Designing a minibinder against a Bacillus SLH domain-containing protein

How can a small helical protein grip a surface made largely of loops, where exposed backbone and charged side chains lie beside hydrophobic ones? Any polar group it buries loses contact with water and needs a new partner. This site on an SLH domain-containing protein from Bacillus poses that problem. All structures and outcomes here are computed predictions, and no binding was measured.

Target sequence: MKKKILKVATALTIMGGIGLSAQGTTANAEVAVKQQQAAPVTFKDVPAGHWSYEAIQTLAEHEIMLGYGNGVFGFGHNVTREQVAALIYRALDLDEEFGEDEVLESPYNDIVDDNSTMFPFEVLAVTELGIFTGDENGNFRPKATLTRAEMAQVLTRAFGLKVQGPAGFKDVPKGHWAENAINAVGSNGISVGDGKGNFAPNMKVTREQYAQFLFNSMFK

Starting binder sequence: MTMKELKKEYVKKLEQIRQMVLAAKTKKEAYGLMENARYFGSKVPGGQAVVEELLNVFDERYP

Computed backbone of the complex, before any changes:
Amino acid sequence: MKKKILKVATALTIMGGIGLSAQGTTANAEVAVKQQQAAPVTFKDVPAGHWSYEAIQTLAEHEIMLGYGNGVFGFGHNVTREQVAALIYRALDLDEEFGEDEVLESPYNDIVDDNSTMFPFEVLAVTELGIFTGDENGNFRPKATLTRAEMAQVLTRAFGLKVQGPAGFKDVPKGHWAENAINAVGSNGISVGDGKGNFAPNMKVTREQYAQFLFNSMFK
Amino acid sequence: MTMKELKKEYVKKLEQIRQMVLAAKTKKEAYGLMENARYFGSKVPGGQAVVEELLNVFDERYP
Repeated sequence: MKKKILKVATALTIMGGIGLSAQGTTANAEVAVKQQQAAPVTFKDVPAGHWSYEAIQTLAEHEIMLGYGNGVFGFGHNVTREQVAALIYRALDLDEEFGEDEVLESPYNDIVDDNSTMFPFEVLAVTELGIFTGDENGNFRPKATLTRAEMAQVLTRAFGLKVQGPAGFKDVPKGHWAENAINAVGSNGISVGDGKGNFAPNMKVTREQYAQFLFNSMFK
Repeated sequence: MTMKELKKEYVKKLEQIRQMVLAAKTKKEAYGLMENARYFGSKVPGGQAVVEELLNVFDERYP
């Protein structure tokens, strides 16, 4: 079974804004400059100097996390499982992985039609690639908020992260179901925890925390 | 669902989100839908105009 793991290099090419045509250099430069100079993305609800600011700005400029419009990011809001599936779908540019006529089937008891989730194809696409799996009852739970342990698992699968060593988080016991994924995000520098040796595996992920983790996964 | 059918569904999803935003009871609920609206709006012809309509609804409700 062949699974493609997209590298962030494709996203960087898209960020460069190079949709070049056979037009003249000046016209192409103006288009590229306009796309690259698309108004700096700022959000009135993100505190100046906050540690997530660069991640949020970068993901918005790459059109991965768009924000709510009118200068609002949604700082402090939690992310749902269906939203994370759609964000991963965009980050990995998964439109290119599936043929126009390819049919995806739901393995989930709670994803039975296109009204079961806001993102039916995106959920099924990340499932087909092994990035998301169901819970013990066979449910996707599209409206459930994501925990930090679940985020570690999703990112580890999405980016093919390998454990480089133990991450040493004191609140992640040996044998924890997400231990390998948490070690992978920790040992690859994607998460440093709370700076006090904790990962907080059961805490719900905020949008800015997810932005930082996704940014680190894509660009570091 | 095929990718061809998915593209047709983007138009339906954007209309569903438009209805949900207009029916939302709180600013937080309506804002939570707007990132979805902007996503689907980028996928369909004329979708940006729908997104701008929804942003103007917010300006009327929450100036």

Each candidate adds mutations to the binder's best design so far and is compared with that design.

What does E9L, in the binder's first helix, do to the starting design?

Result: The modelled interaction gets much stronger. The start has no reliably predicted placement, whereas Leu9 now rests against target Asp114 and Pro120. Removing a negative charge beside an aspartate plausibly helps, as may the added nonpolar surface. E9L is carried forward.

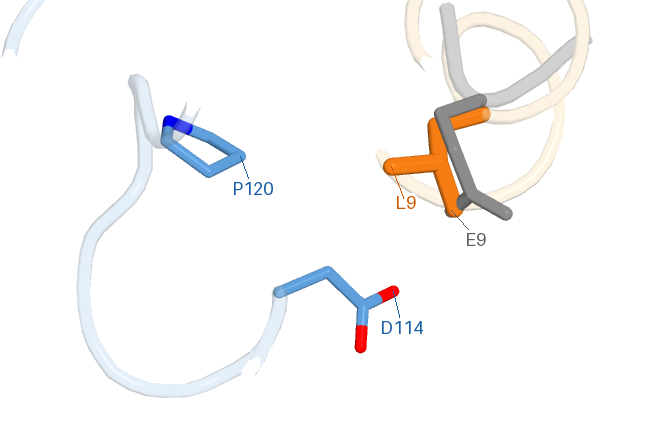
E9L is shown with the old side chain gray, the new one orange, and target Asp114 and Pro120 blue. Only one of the repeated predictions is pictured each time, with dashes for its possible hydrogen bonds; only those that persist from model to model count as bonds in the text.

What follows from E35D, which shortens an acidic side chain in the second helix?

Result: The modelled interaction becomes much weaker, so Glu35 stays. Both acids hydrogen-bond to the backbone of target Leu66 and Gly67 and pair with Arg207. Asp35 adds a salt bridge to target Arg90, but its packing shrinks from Leu66, Gly67 and Tyr68 to Tyr68 alone. Charge by itself seems insufficient.

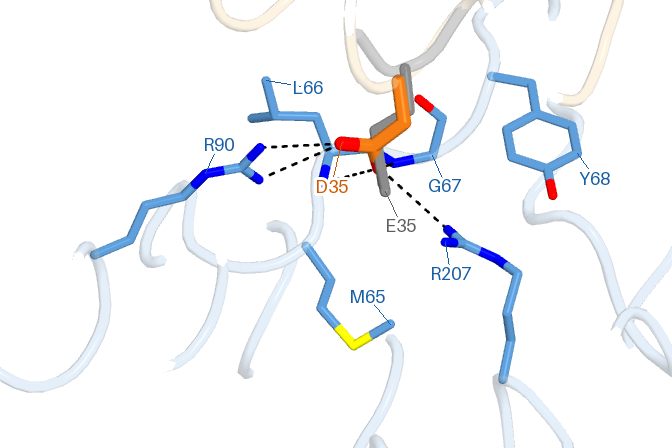
E35D is shown with target Leu66, Gly67, Tyr68, Arg90 and Arg207.

How does Q16F, in the first helix, fare?

Result: It weakens the modelled interaction and is dropped. Binder Gln16 hydrogen-bonds to target Asn115, while phenylalanine lies against target Met118 instead. The new packing apparently fails to repay the lost bond.

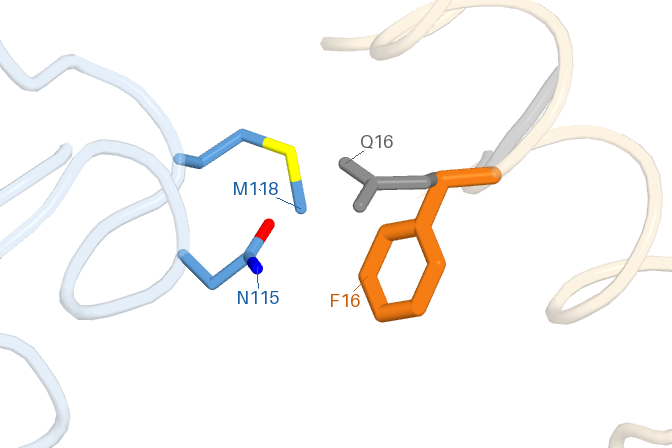
Q16F appears beside target Asn115 and Met118.

What happens with L6A+N36D, one mutation in each of the first two helices?

Result: The modelled interaction gets stronger, and both mutations are kept. Ala6 touches target Phe121, as leucine did. Asp36 retains asparagine's contact with target Phe119 and adds a hydrogen bond to Gln83. Elsewhere, binder Glu35 reaches target Met65, and the backbone of binder Leu55 bonds to target Asn70. A carboxylate is a good hydrogen-bond acceptor, but neither mutation can be credited separately.

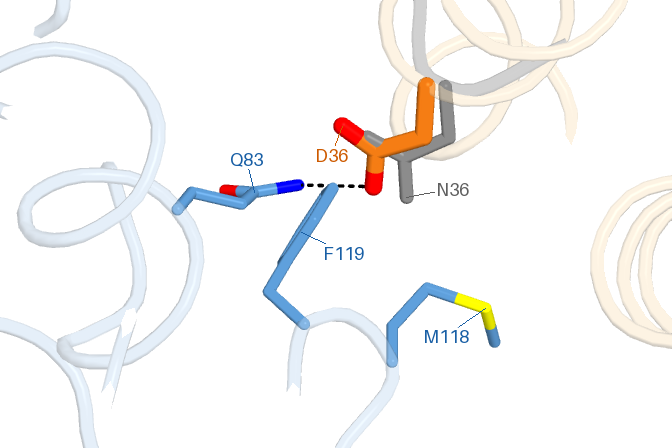
N36D is drawn with target Gln83, Met118 and Phe119.

Does moving a side-chain branch with I17L, in the first helix, matter?

Result: Yes, the modelled interaction strengthens, and I17L joins the best design so far. Both isomers touch target Met118. Binder Tyr31 gains a hydrogen bond to target Asn70, while binder Glu35 stops packing against target Leu66. Leucine's shape may seat the binder better, though the local contacts do not explain the gain.

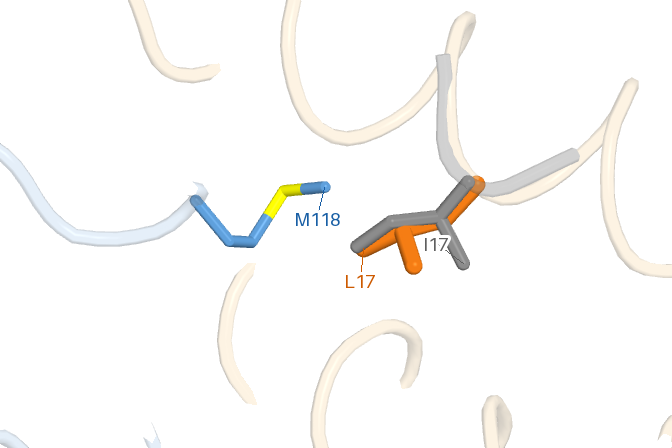
I17L appears next to target Met118.

What if E35Q replaces the second-helix acid with an amide of equal length?

Result: This candidate has a weaker modelled interaction and is set aside. Gln35 still touches target Tyr68, but loses the backbone bonds to Leu66 and Gly67, and a hydrogen bond replaces the Arg207 salt bridge. Binder Lys4 and Lys12 also lose their salt bridges. Together with E35D, this suggests that both length and charge matter.

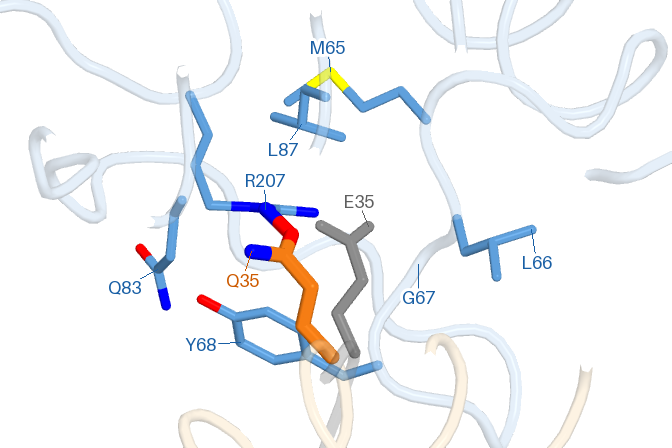
E35Q is shown among target Met65, Leu66, Gly67, Tyr68 and Arg207.

How does M3K, near the start of the first helix, compare?

Result: The modelled interaction is about the same, so Met3 remains. Methionine lies against target Asp95, Phe98, Glu100 and Phe121. Lysine keeps most of that packing and forms salt bridges with Asp95 and Glu100. The cost of stripping water from these charges may cancel their attraction.

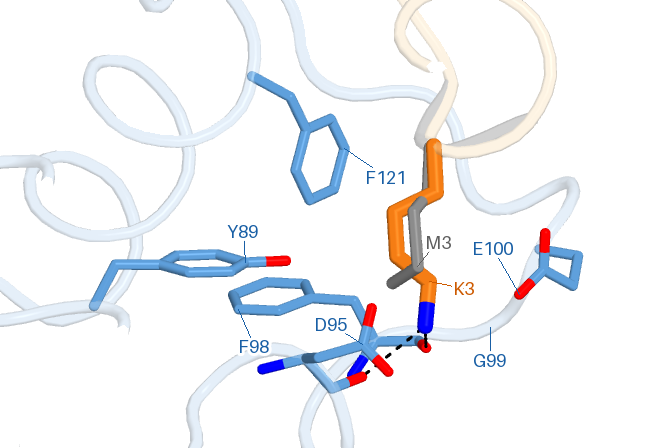
M3K is drawn with target Asp95, Phe98, Glu100 and Phe121.

What comes of K13T+R38M, which removes a positive charge from each of the first two helices?

Result: The modelled interaction weakens greatly, and neither mutation is kept. Binder Lys13 donates hydrogen bonds to the backbone of target Asp114 and Thr117, and binder Arg38 does likewise at target Leu66 and Gly67. The replacements lose these bonds, although Thr13 still touches target Met118 and Met38 keeps arginine's packing partners. The lost bonds are a likely cause, but each mutation's share is unknown.

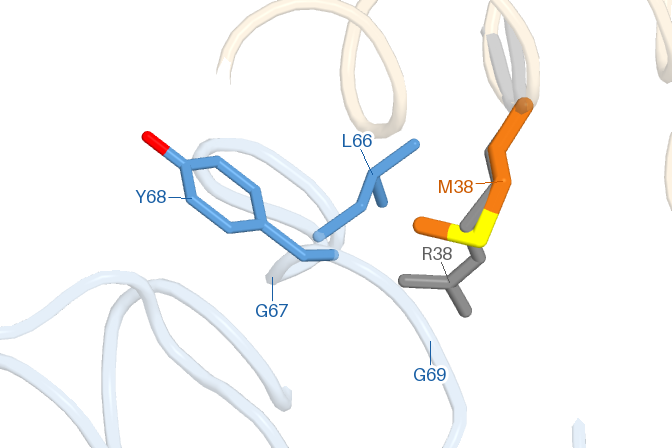
R38M appears alongside target Leu66, Gly67, Tyr68 and Gly69.

What is the effect of E35L, which makes this second-helix position nonpolar?

Result: A much weaker modelled interaction follows, and Glu35 is retained. Leucine contacts target Leu66 and Tyr68, but its side chain can neither bond to the loop backbone nor pair with Arg207, probably leaving those groups poorly satisfied. Binder Lys12 and Gln16 also lose their polar contacts.

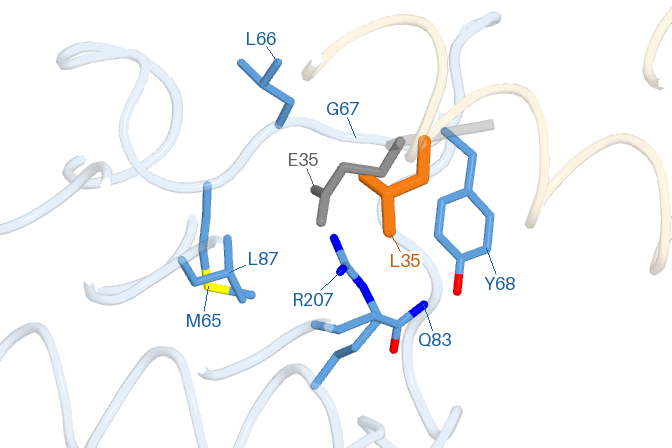
E35L is shown with target Leu66, Gly67, Tyr68 and Arg207.

Does M3L, exchanging one hydrophobic residue for another in the first helix, make a difference?

Result: The modelled interaction is essentially unchanged, and Met3 stays. Leucine preserves packing against target Asp95, Glu100 and Phe121, without the Phe98 contact or the backbone bond to Glu100. The shared packing appears to be enough.

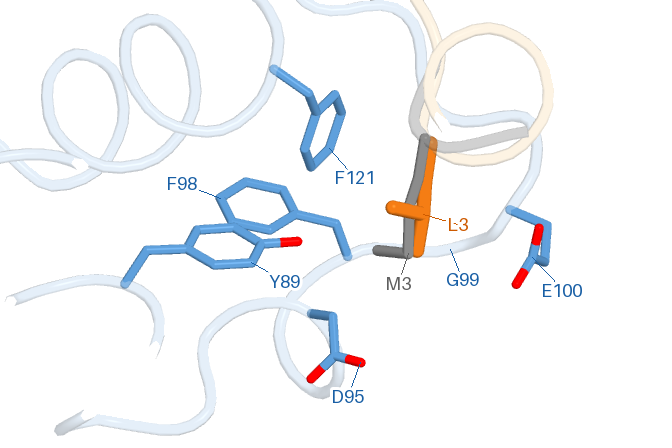
M3L appears among target Asp95, Phe98, Glu100 and Phe121.

What happens when M1Y+M3F puts two aromatic rings at the binder's amino terminus?

Result: The modelled interaction gets much weaker, so both methionines remain. Binder Met1 lies against target Pro120 and Phe121 and shares a backbone hydrogen bond with Leu104, whereas tyrosine only grazes Leu104. Of Met3's partners, Phe3 keeps just target Phe121. Rigid rings may fit poorly where flexible chains did, though the two effects cannot be separated.

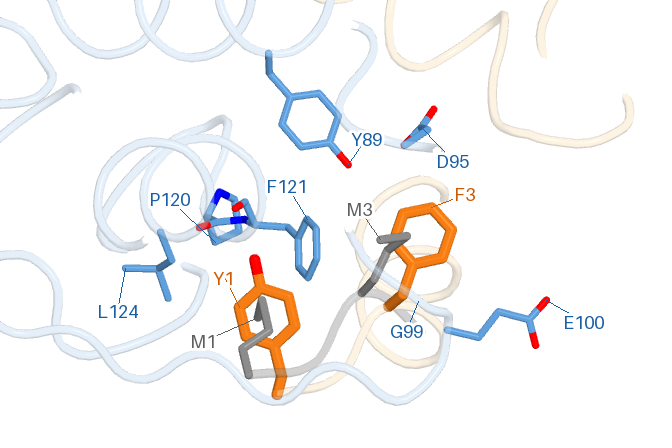
M1Y+M3F is drawn with target Asp95, Glu100, Pro120 and Phe121.

How does T2L, in the loop before the first helix, turn out?

Result: It makes the modelled interaction much weaker and is discarded. Binder Thr2 lies along target Asp101, Glu102 and Val103, while leucine touches only Asp101. The salt bridge from binder Lys7 to target Glu100 also disappears. A small polar residue may better suit this acidic loop, and threonine often stabilizes the start of a helix.

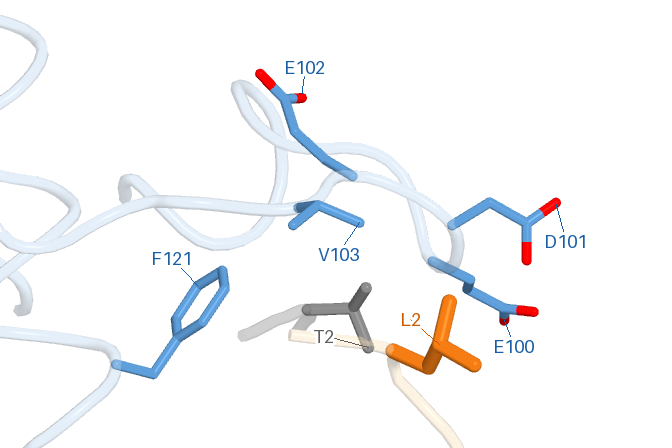
T2L is shown beside target Glu100, Asp101, Glu102 and Val103.

What does A6G+F40I do by trimming side chains in the first and second helices?

Result: The modelled interaction holds about steady, and the pair is not adopted. Gly6 has only a glancing contact with target Phe121, where alanine packed, while Ile40 meets target Met118 and Phe119 as phenylalanine did. Both positions seem tolerant, although opposing effects could be cancelling.

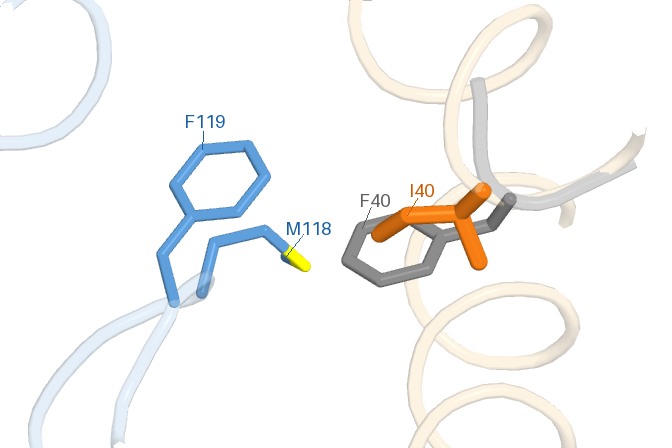
F40I appears with target Met118 and Phe119.

How does the second-helix candidate Y31K+D36T compare?

Result: Its modelled interaction is weaker, so Tyr31 and Asp36 stay. Lys31 keeps tyrosine's contact with target Tyr68 but loses Val72 and the hydrogen bond to Asn70. Thr36 still touches target Phe119 but lacks aspartate's bond to Gln83. The missing ring, the missing carboxylate or both could be responsible.

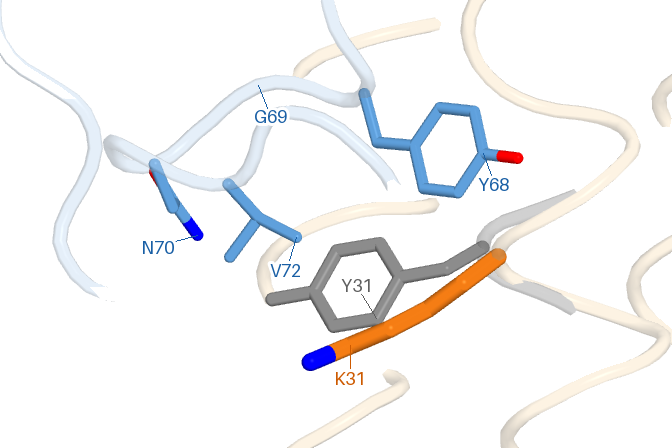
Y31K is drawn with target Tyr68, Asn70 and Val72.

What does M1F do in the binder's amino-terminal loop?

Result: The modelled interaction weakens, and Met1 is kept. Like methionine, phenylalanine touches target Pro120 and Phe121 and makes the backbone bond to Leu104. Binder Tyr39 even gains contacts with target Phe119 and Glu122, so the contacts leave this outcome unexplained.

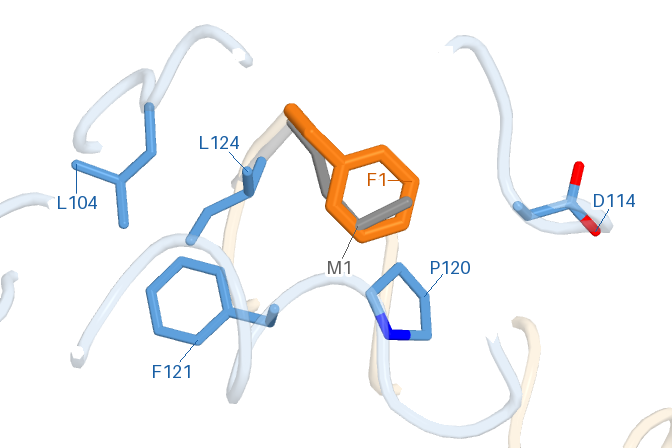
M1F is shown near target Leu104, Pro120 and Phe121.

What follows when E35N places a short amide in the second helix?

Result: The modelled interaction gets weaker, and the candidate is dropped. Asn35 touches target Tyr68 and hydrogen-bonds to Arg207, but lacks glutamate's salt bridge and its bonds to the Leu66 and Gly67 backbone. Glutamate's combination of reach and charge again seems to suit this loop best.

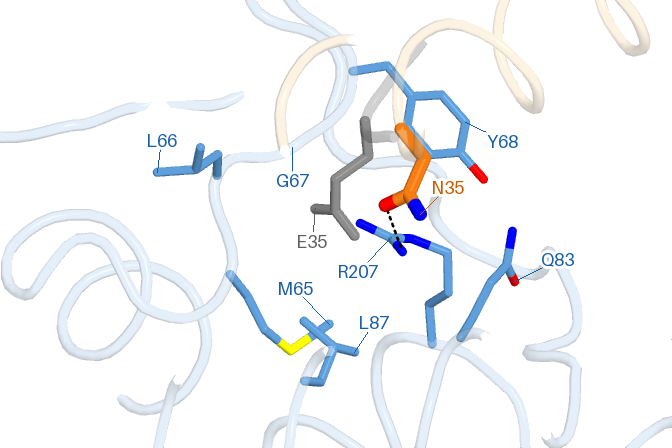
E35N appears with target Leu66, Gly67, Tyr68 and Arg207.

The best design overall carries L6A+E9L+I17L+N36D. Its interface is confidently predicted, and its modelled interaction is much stronger than that of the start.

Final binder sequence: MTMKEAKKLYVKKLEQLRQMVLAAKTKKEAYGLMEDARYFGSKVPGGQAVVEELLNVFDERYP

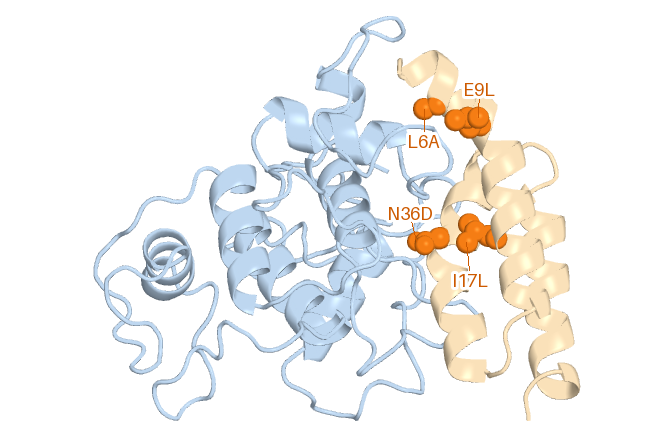
The whole complex shows the target in pale blue and the binder in pale orange, with side chains that differ from the start as orange spheres.

What does this target want from a binder? The predictions favor side chains that hydrogen-bond to its exposed loop backbone. Binder Glu35 is the clearest case, engaging target Leu66, Gly67 and Arg207 and outranking aspartate, glutamine, asparagine and leucine. The binder's long donors Lys13 and Arg38 are also favored, as are Tyr31 and Asp36, though the evidence comes from paired mutations.

Along the binder's first helix, the predictions favor leucine at positions 9 and 17, against target Asp114 and Met118 respectively, and glutamine at 16 for target Asn115. At the binder's amino terminus they prefer flexible Met1 and small, polar Thr2. Position 3 accepts methionine, leucine or lysine, and positions 6 and 40 tolerate being trimmed together. The choices to avoid, by these predictions, are glutamate at 9, aromatic rings at 1 or 16, leucine at 2, and trading the binder's bonds to the target backbone for nonpolar contact alone.